# Side-chain swaps in a minibinder against a Sphingobacterium DUF1398 protein

A phenylalanine on one of the target's helices met the middle of the binder's second helix, in a site that mixed aromatic rings with polar side chains. The target was a DUF1398 domain-containing protein from Sphingobacterium, and the binder was a helical minibinder of 71 residues.

Target sequence: MFSIKQIEEAHSRVSTGADFPRYIAEIRNLGVTSFKFNVSDGKEIYFGENSYEAVSEPKYDPIKIQSEVNFPTFTKELIDHQQGKTDFPHFIKICAENGVNNWIVDLEKMVCTYFDSHGNKILQEPLG

Starting binder: SSEEEIEELEREAEEVYARNEEMARRYAEEAERRGGASRREARKLYQFILLNLLMAAFIFANRLKRRLENQ

The predicted pose of the binder on its target:
């Protein structure tokens, strides 16, 4: 079973955009089937077969997640962020303020799904 | 022409990737300078931020590619 250390080692080999597809292939080869990003503290959970989980440390002090979703604001900011117009800390702040609790990247289906704090799907988009 | 559109898409993607690398580097350097983060912690933060920015750019680049293929 994979470990957080192996995931972090794969992170360390990413430096350009061309490295991202290779990173995804690397963690799939380690046995990762999906991973979750938690907006409140930047913790990530990497899932494998047989209900295996490996959990990263939180990356920042917890921030409050709004219980109500502001879909128009979130979707506009998501598009701007994906175009490189905003950095990641800004995107995280907007996610929290507009009701996005977490997202899950499914590496078998290659989709990213965003969820509110009640477990409801907000948006799903193809990863690649 | 479709060749010109493909070249423009590739240039835009490279610019986004370069901007993302710079943003991640600056953030990690500031965290090390301000917060007293160790060099190791700052490097992990850089890698974490960069990876997430590259995922966002990857999603965007593939969305554009699908739009061009559907024209």
């Amino acid at each position: 079973m994979f470990s957080i250390k192996q995931i972090e080692e794969a992170h360390s080999r990413v430096s350009t955009g061309a490295d991202f597809p290779r990173y995804i292939a690397e963690i799939r080869n380690l046995g990762v089937t999906s991973f979750k990003f938690n907006v409140s503290d930047g913790k990530e959970i990497y899932f494998g077969e047989n209900s295996y989980e490996a959990v990263s440390e939180p990356k920042y002090d917890p921030i409050k997640i709004q219980s109500e979703v502001n879909f128009p604001t979130f979707t506009k900011e998501l598009i701007d962020h994906q175009q490189g117009k905003t950095d990641f800390p800004h995107f995280i702040k907007i996610c929290a303020e507009n009701g996005v609790n977490n997202w899950i990247v499914d590496l078998e289906k290659m989709v990213c799904t965003y969820f509110d704090s009640h477990g409801n799907k907000i948006l799903q988009e193809p990863l690649g | 022409s479709s060749e010109e559109e493909i070249e423009e898409l590739e240039r835009e993607a490279e610019e986004v990737y370069a901007r993302n690398e710079e943003m991640a580097r600056r953030y990690a350097e500031e965290a090390e300078r301000r917060g007293g983060a160790s060099r190791r912690e700052a490097r992990k933060l850089y890698q974490f931020i960069l990876l997430n920015l590259l995922m966002a750019a990857f999603i965007f680049a593939n969305r554009l590619k699908r739009r061009l293929e559907n024209q």

That phenylalanine, F88, touched binder residues F48, N52 and L53. Helix 2 of the binder supplied most of the starting interface, while helix 1 lay mainly along the target stretch from Q83 to P89. Every structure and outcome here was computed, and none was measured. Each step was made on the parent sequence, meaning the best design up to that point, and compared with it.

## 1. R19Q and R63K

Predicted binding after R19Q and R63K was about the same. In helix 1, R19 had hydrogen-bonded to the backbone of target Q83 and G84, which glutamine only grazed. In helix 2, lysine kept the hydrogen bond to target Q82 and the salt bridge with E125, suggesting that either positive side chain could serve there. Neither swap was kept.

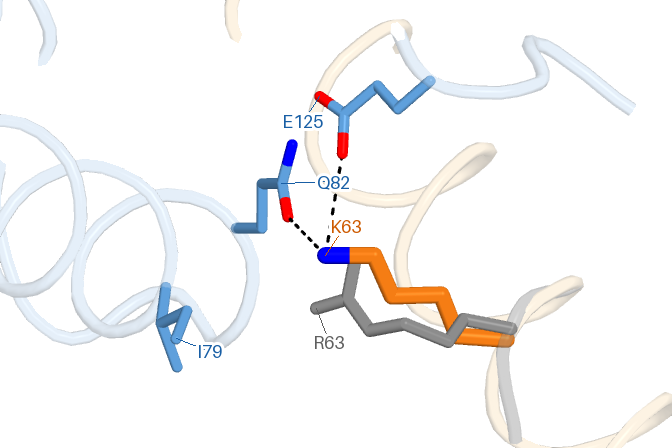
R63K beside target I79, Q82 and E125, with the old side chain in gray, the new one in orange and target residues in blue. In every panel, a dashed line is a polar contact in that particular model; only those that persist from model to model count as bonds in the text.

## 2. E21D

Giving the binder E21D produced no real change in modelled binding. E21, in helix 1, had only skimmed the target loop at S15, T16 and G17, and the shorter aspartate skimmed T16 alone. Binder Y27 also lost its contact with target P89, at no evident cost. The parent sequence stood.

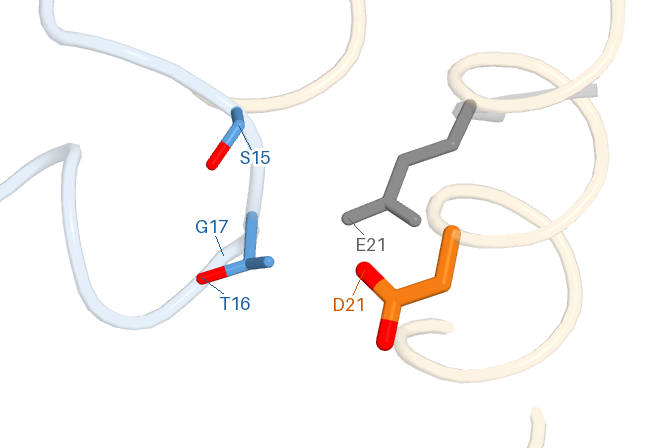
E21D near target S15, T16 and G17.

## 3. I59L

Following I59L, the complex was predicted to be about equally stable. Isoleucine in helix 2 had rested against target Q82, E125 and L127, whereas leucine kept only L127. Binder N62 gained a hydrogen bond to that residue's backbone, while binder M55 and F58 lost contact with target L127 and G128, respectively. These shifts may have offset each other, and I59 stayed.

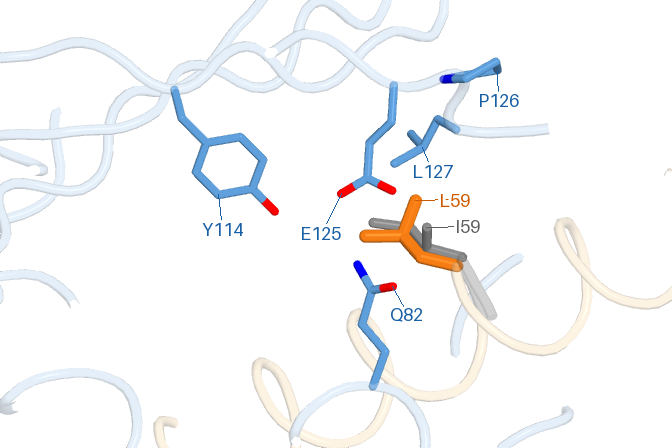
I59L with target Q82, Y114, E125, P126 and L127.

## 4. Q47R

Computed binding after Q47R was essentially unchanged. Arginine lay against target H11 and S12, as glutamine had at this helix 2 position. Its added charge formed no salt bridge, which may be why it brought no benefit. The swap was dropped.

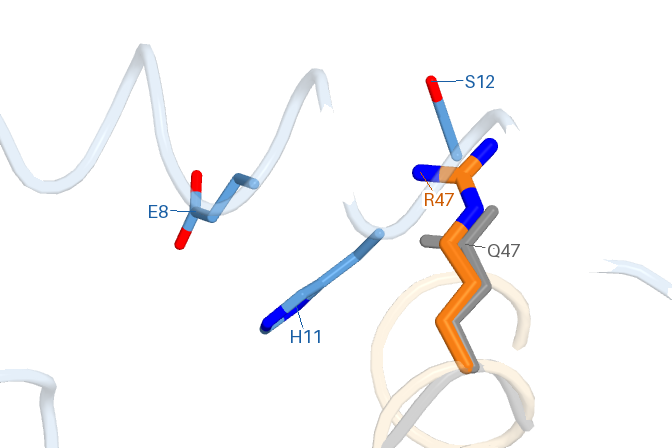
Q47R beside target E8, H11 and S12.

## 5. Q47N, L51G and I59Y

When the binder took on Q47N, L51G and I59Y, the result was a large predicted loss of binding. The binder could not be placed reliably, so its new contacts were unknown. Glycine removed a side chain that had fitted among target H11, V14, F20 and Y23, and it also tends to loosen helices. That was a plausible cause, but the shorter residue at 47 or the bulky ring at 59 could have contributed. All three were discarded.

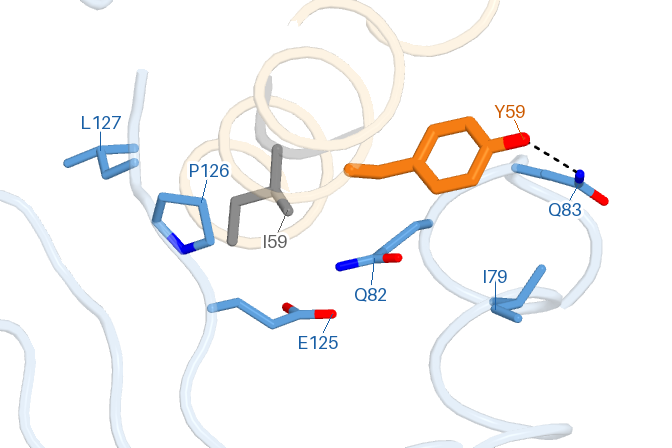
I59Y with target I79, Q82, Q83, E125, P126 and L127.

## 6. F48D, L53I and A57H

Following F48D, L53I and A57H, all in helix 2, the modelled complex was about as stable as before. Aspartate gave up the ring's contacts with target F37, K59 and F88 and put a negative charge near target E44. Leucine at 53 had leaned on target D87 and F88, but isoleucine hardly reached F88, and position 57 stayed at the fringe of target Q82.

In helix 1, N20 and Y27 gained hydrogen bonds to the target's G84 backbone and D87, respectively, perhaps compensating. The parent sequence was retained.

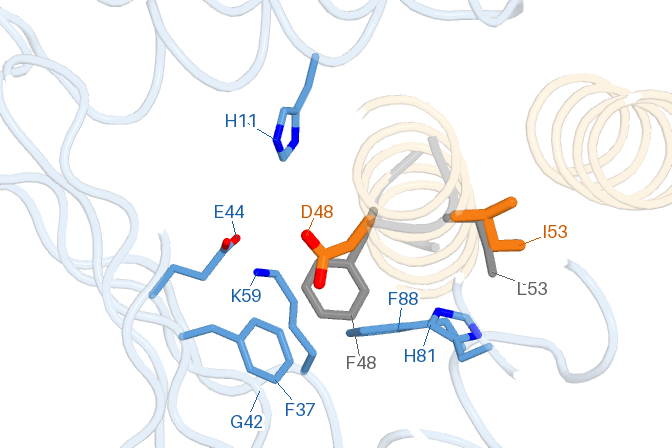
F48D and L53I with target residues including F37, E44, K59 and F88.

## 7. L53Y

Binding after L53Y was predicted to be much the same. Tyrosine kept leucine's contacts with target D87 and F88, reached H81 and hydrogen-bonded to the F88 backbone. Elsewhere, binder E21 gained a hydrogen bond to the target's G17 backbone, and binder R19 lost its bond to target G84. The contacts did not explain why a richer interface fared no better, and L53 remained.

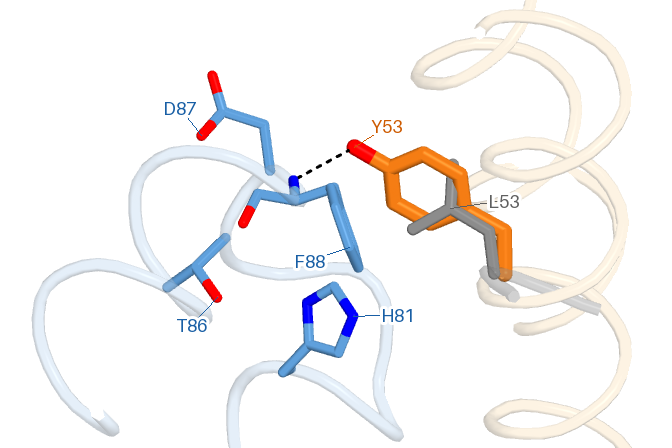
L53Y against target H81, T86, D87 and F88.

## 8. L51Y, N52H and R63P

Introducing L51Y, N52H and R63P led to a loss of computed binding. Tyrosine hydrogen-bonded to target Y23 but left V14, and histidine touched target F37 as well as F88. Proline gave up the hydrogen bond to target Q82 and the salt bridge with E125, and binder K44 lost its salt bridge with target E8. These polar losses, together with a proline in helix 2, probably outweighed the gains, though no swap was tested alone. None was kept.

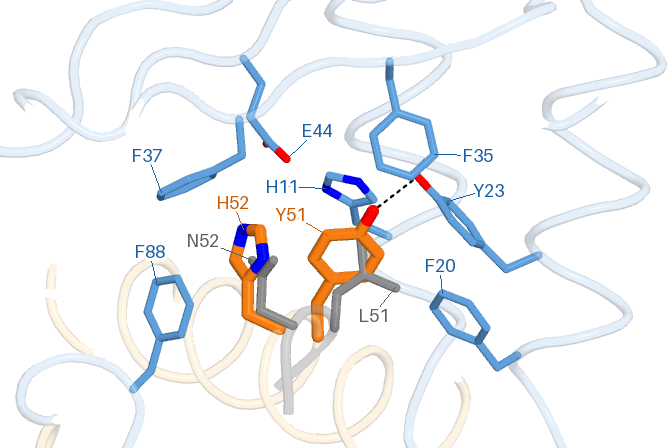
L51Y and N52H with target residues including H11, F20, Y23, F37 and F88.

## 9. L51V and A56F

Following L51V and A56F, the predicted complex was more stable. The small alanine in helix 2 had touched only target Q82, whereas phenylalanine reached L78, H81, Q82, F91, W103 and Y114. The ring appeared to fill a largely aromatic pocket, where burying nonpolar surface would be favorable. Valine at 51 kept target H11, V14 and Y23 but lost F20.

The contacts pointed to A56F, although its effect was not isolated. Both swaps entered the parent sequence.

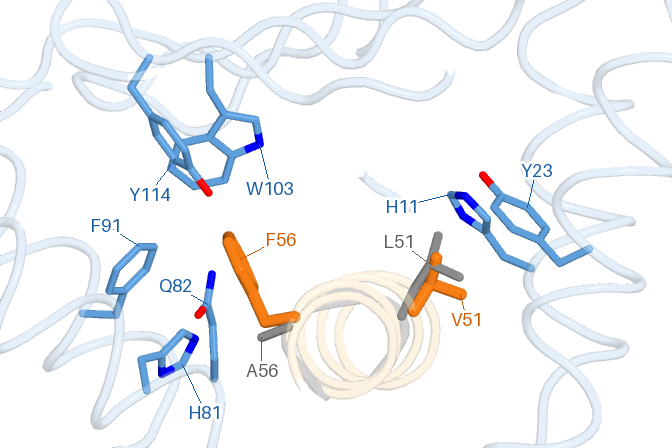
A56F and L51V with target H11, Y23, H81, Q82, F91, W103 and Y114.

## 10. E21N and L50Y

Modelled binding after E21N and L50Y was about the same. In this parent sequence, E21 touched target T16 and hydrogen-bonded to the G17 backbone, and asparagine did neither. Tyrosine at 50 covered target V14 and S15 just as leucine had, so its extra bulk found no new partner on that loop. Neither swap was carried forward.

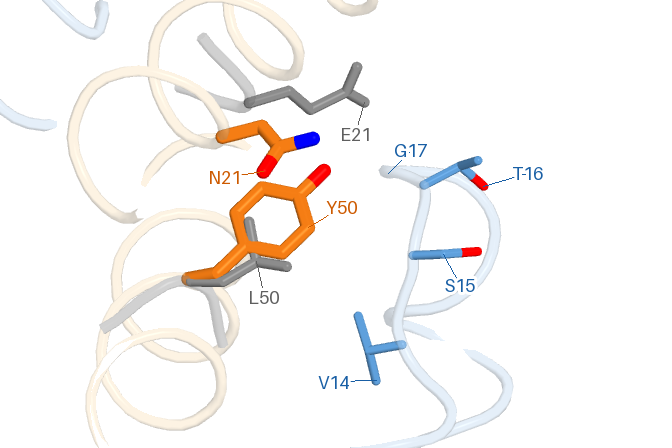
L50Y and E21N along target V14, S15, T16 and G17.

## 11. N52A, M55R and N62P

Giving the binder N52A, M55R and N62P brought a large drop in predicted binding, with no trustworthy arrangement of the complex. M55 had nestled against target F20, V105 and L127, a nonpolar patch likely to suit a charged arginine poorly. N52 and N62 had touched target F88 and G128, respectively, and proline at 62 may have distorted helix 2. The causes could not be separated, and the parent sequence stood.

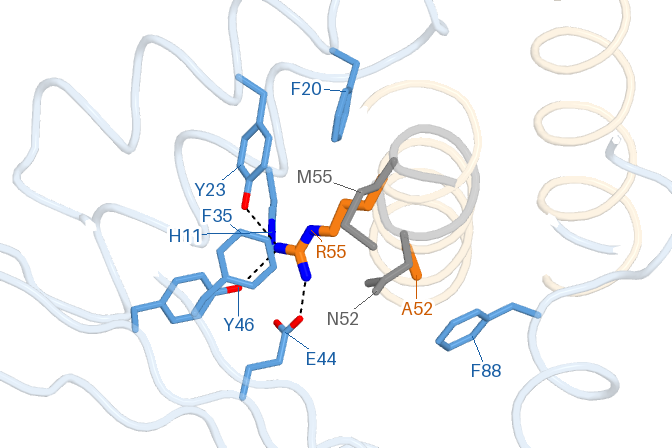
M55R and N52A with target residues including F20, Y23, F35, E44 and F88.

## 12. K44R

Following K44R, the computed complex was more stable. Lysine, early in helix 2, had formed a salt bridge with target E8, while arginine only brushed that residue. Arginine keeps the positive charge and generally favors helices, but the contacts did not account for the gain. The swap joined the parent sequence.

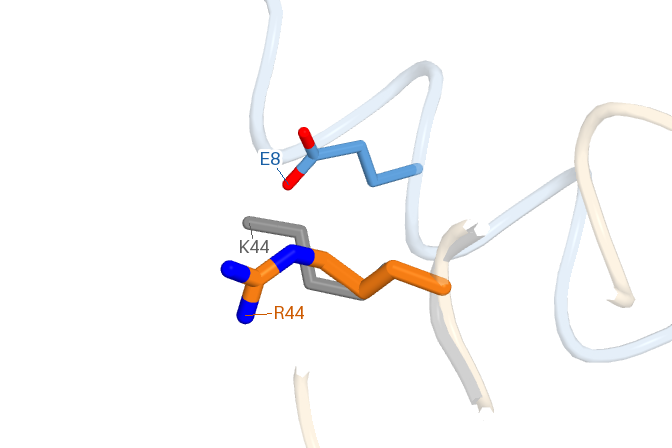
K44R beside target E8.

## 13. V16E, M23F and V51T

Binding after V16E, M23F and V51T was predicted to be far stronger. In helix 1, glutamate kept valine's contact with target Q83 and extended to G84, hydrogen-bonding to its backbone. Methionine at 23 had met target G84, T86 and D87, and the phenylalanine ring lay across K85, T86 and D87. Threonine at 51 exchanged target V14 for F20 while keeping H11 and Y23.

Binder Y17 also moved from target G17 to S15 and T16, bonding to the S15 backbone, as binder E21 released that loop. A better seating of helix 1 may have driven the gain, but no single swap could be credited. All three were carried forward.

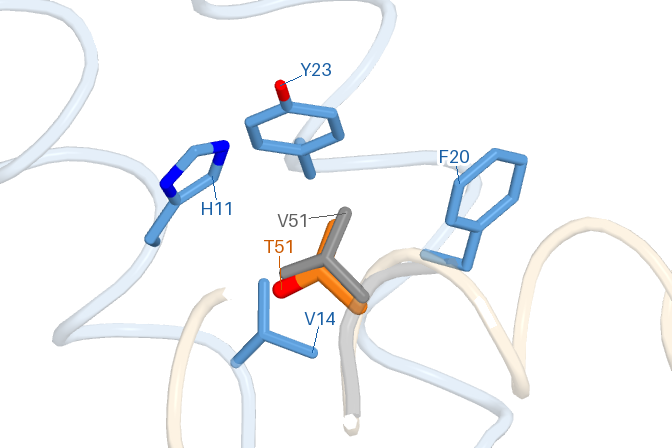
V51T among target H11, V14, F20 and Y23.

## 14. F48I, T51I and R66N

When the binder took on F48I, T51I and R66N, the result was a large loss of modelled binding. F48 had spanned target H11, F37, E44, K59 and F88, of which isoleucine kept only E44 and K59. Position 51 traded target F20 for V14, and asparagine at 66 lost arginine's contact with target P126. In helix 1, R19 lost its bond to target G84, and F23 left target K85 and T86.

Removing the ring at 48 had been tolerated in step 6, so the harm may have depended on the combination or on the changed parent sequence. The swaps were rejected.

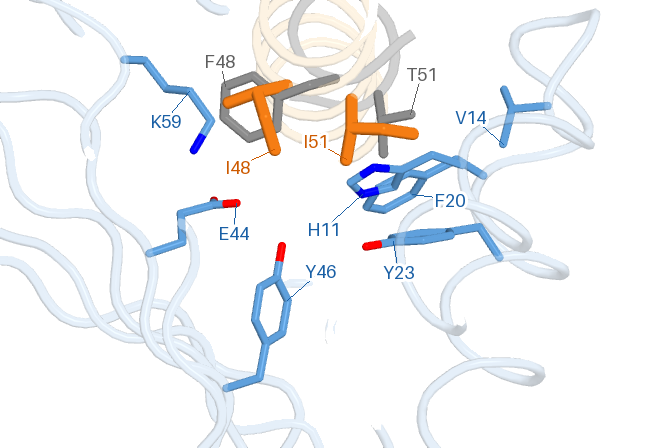
F48I and T51I with target H11, V14, F20, Y23, E44, Y46 and K59.

## 15. N52P

Following N52P, the complex was predicted to be far less stable. Proline still touched target F88, as asparagine had, but it lacks the backbone hydrogen needed for regular helical bonding. Strain in the middle of helix 2 may have spread to helix 1, where Y17, R19 and F23 lost interactions with target T16, G84 and K85, respectively. N52 was retained.

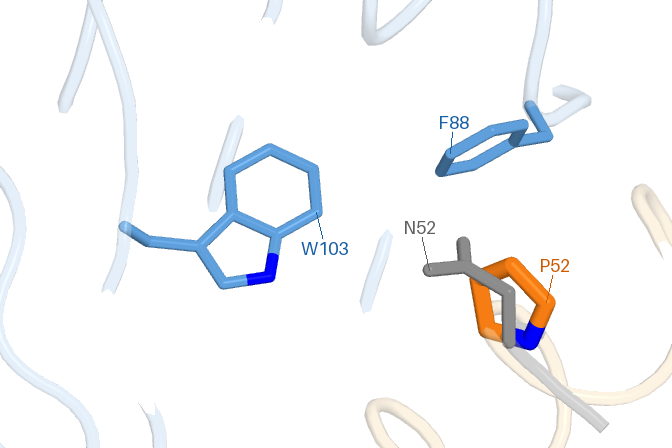
N52P near target F88 and W103.

## 16. T51V, M55L and F60Y

Computed binding after T51V, M55L and F60Y was about the same. Valine kept threonine's partners and added target V14, suggesting that the hydroxyl at 51 was dispensable. Leucine covered target F20, V105 and L127 as methionine had, and tyrosine took phenylalanine's place against target Q82 and Q83. The parent sequence was left unchanged.

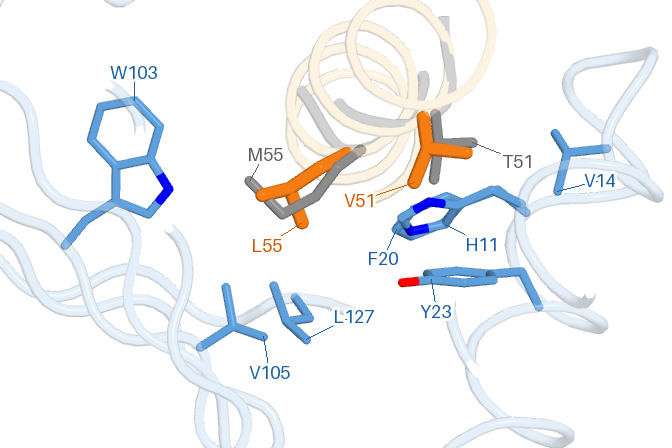
T51V and M55L with target H11, V14, F20, Y23, W103, V105 and L127.

## 17. F60Y

Introducing F60Y alone made no appreciable difference to predicted binding. Either ring rested on target Q82 and Q83, and the added hydroxyl found no hydrogen bond with the target. F60 stayed.

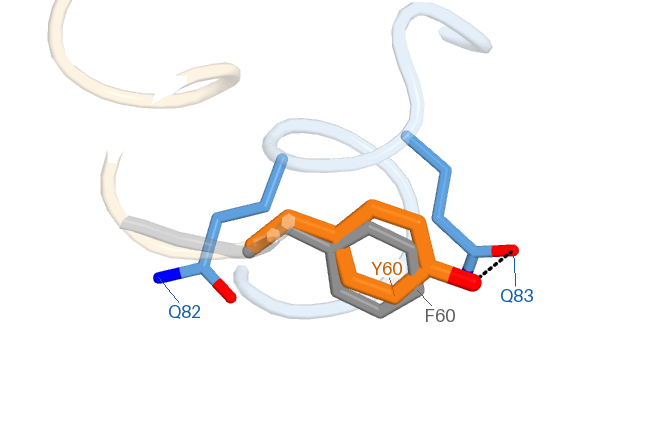
F60Y against target Q82 and Q83.

## The resulting design

The best design came from step 13 and differed from the start by V16E, M23F, K44R, L51T and A56F. It was predicted to bind far better than the starting binder, and its interface was modelled with confidence.

Final binder: SSEEEIEELEREAEEEYARNEEFARRYAEEAERRGGASRREARRLYQFILTNLLMFAFIFANRLKRRLENQ

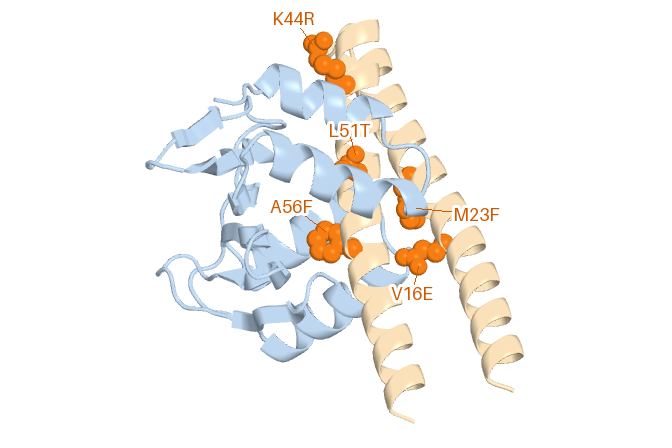
The whole final complex, with the target in pale blue, the binder in pale orange and side chains that differ from the start as orange spheres.

## What the target wanted from a binder

The predictions favored an unbroken helix 2 with a largely nonpolar face. Its center carried an aromatic ring at 56, in the pocket around target F91, W103 and Y114, and methionine or leucine at 55 against target F20, V105 and L127. Compact threonine or valine suited 51, and phenylalanine or tyrosine suited 60. Binder F48 made broad contacts, though the evidence that it was needed was mixed, while L54 and F58 lay against target F20 and were never varied.

On either side of this face, the predictions favored arginine over lysine at 44, near target E8, and accepted either at 63, opposite target E125. On helix 1 they favored glutamate at 16 and phenylalanine at 23 along target Q83 to D87, although these were tested only together with threonine at 51.

The clearest thing to avoid was proline in helix 2, which sharply weakened predicted binding on its own at 52 and appeared in losing combinations at 62 and 63. Arginine at 55, and glycine, tyrosine or isoleucine at 51, also appeared only in losing combinations, making them suspect without establishing their individual cost.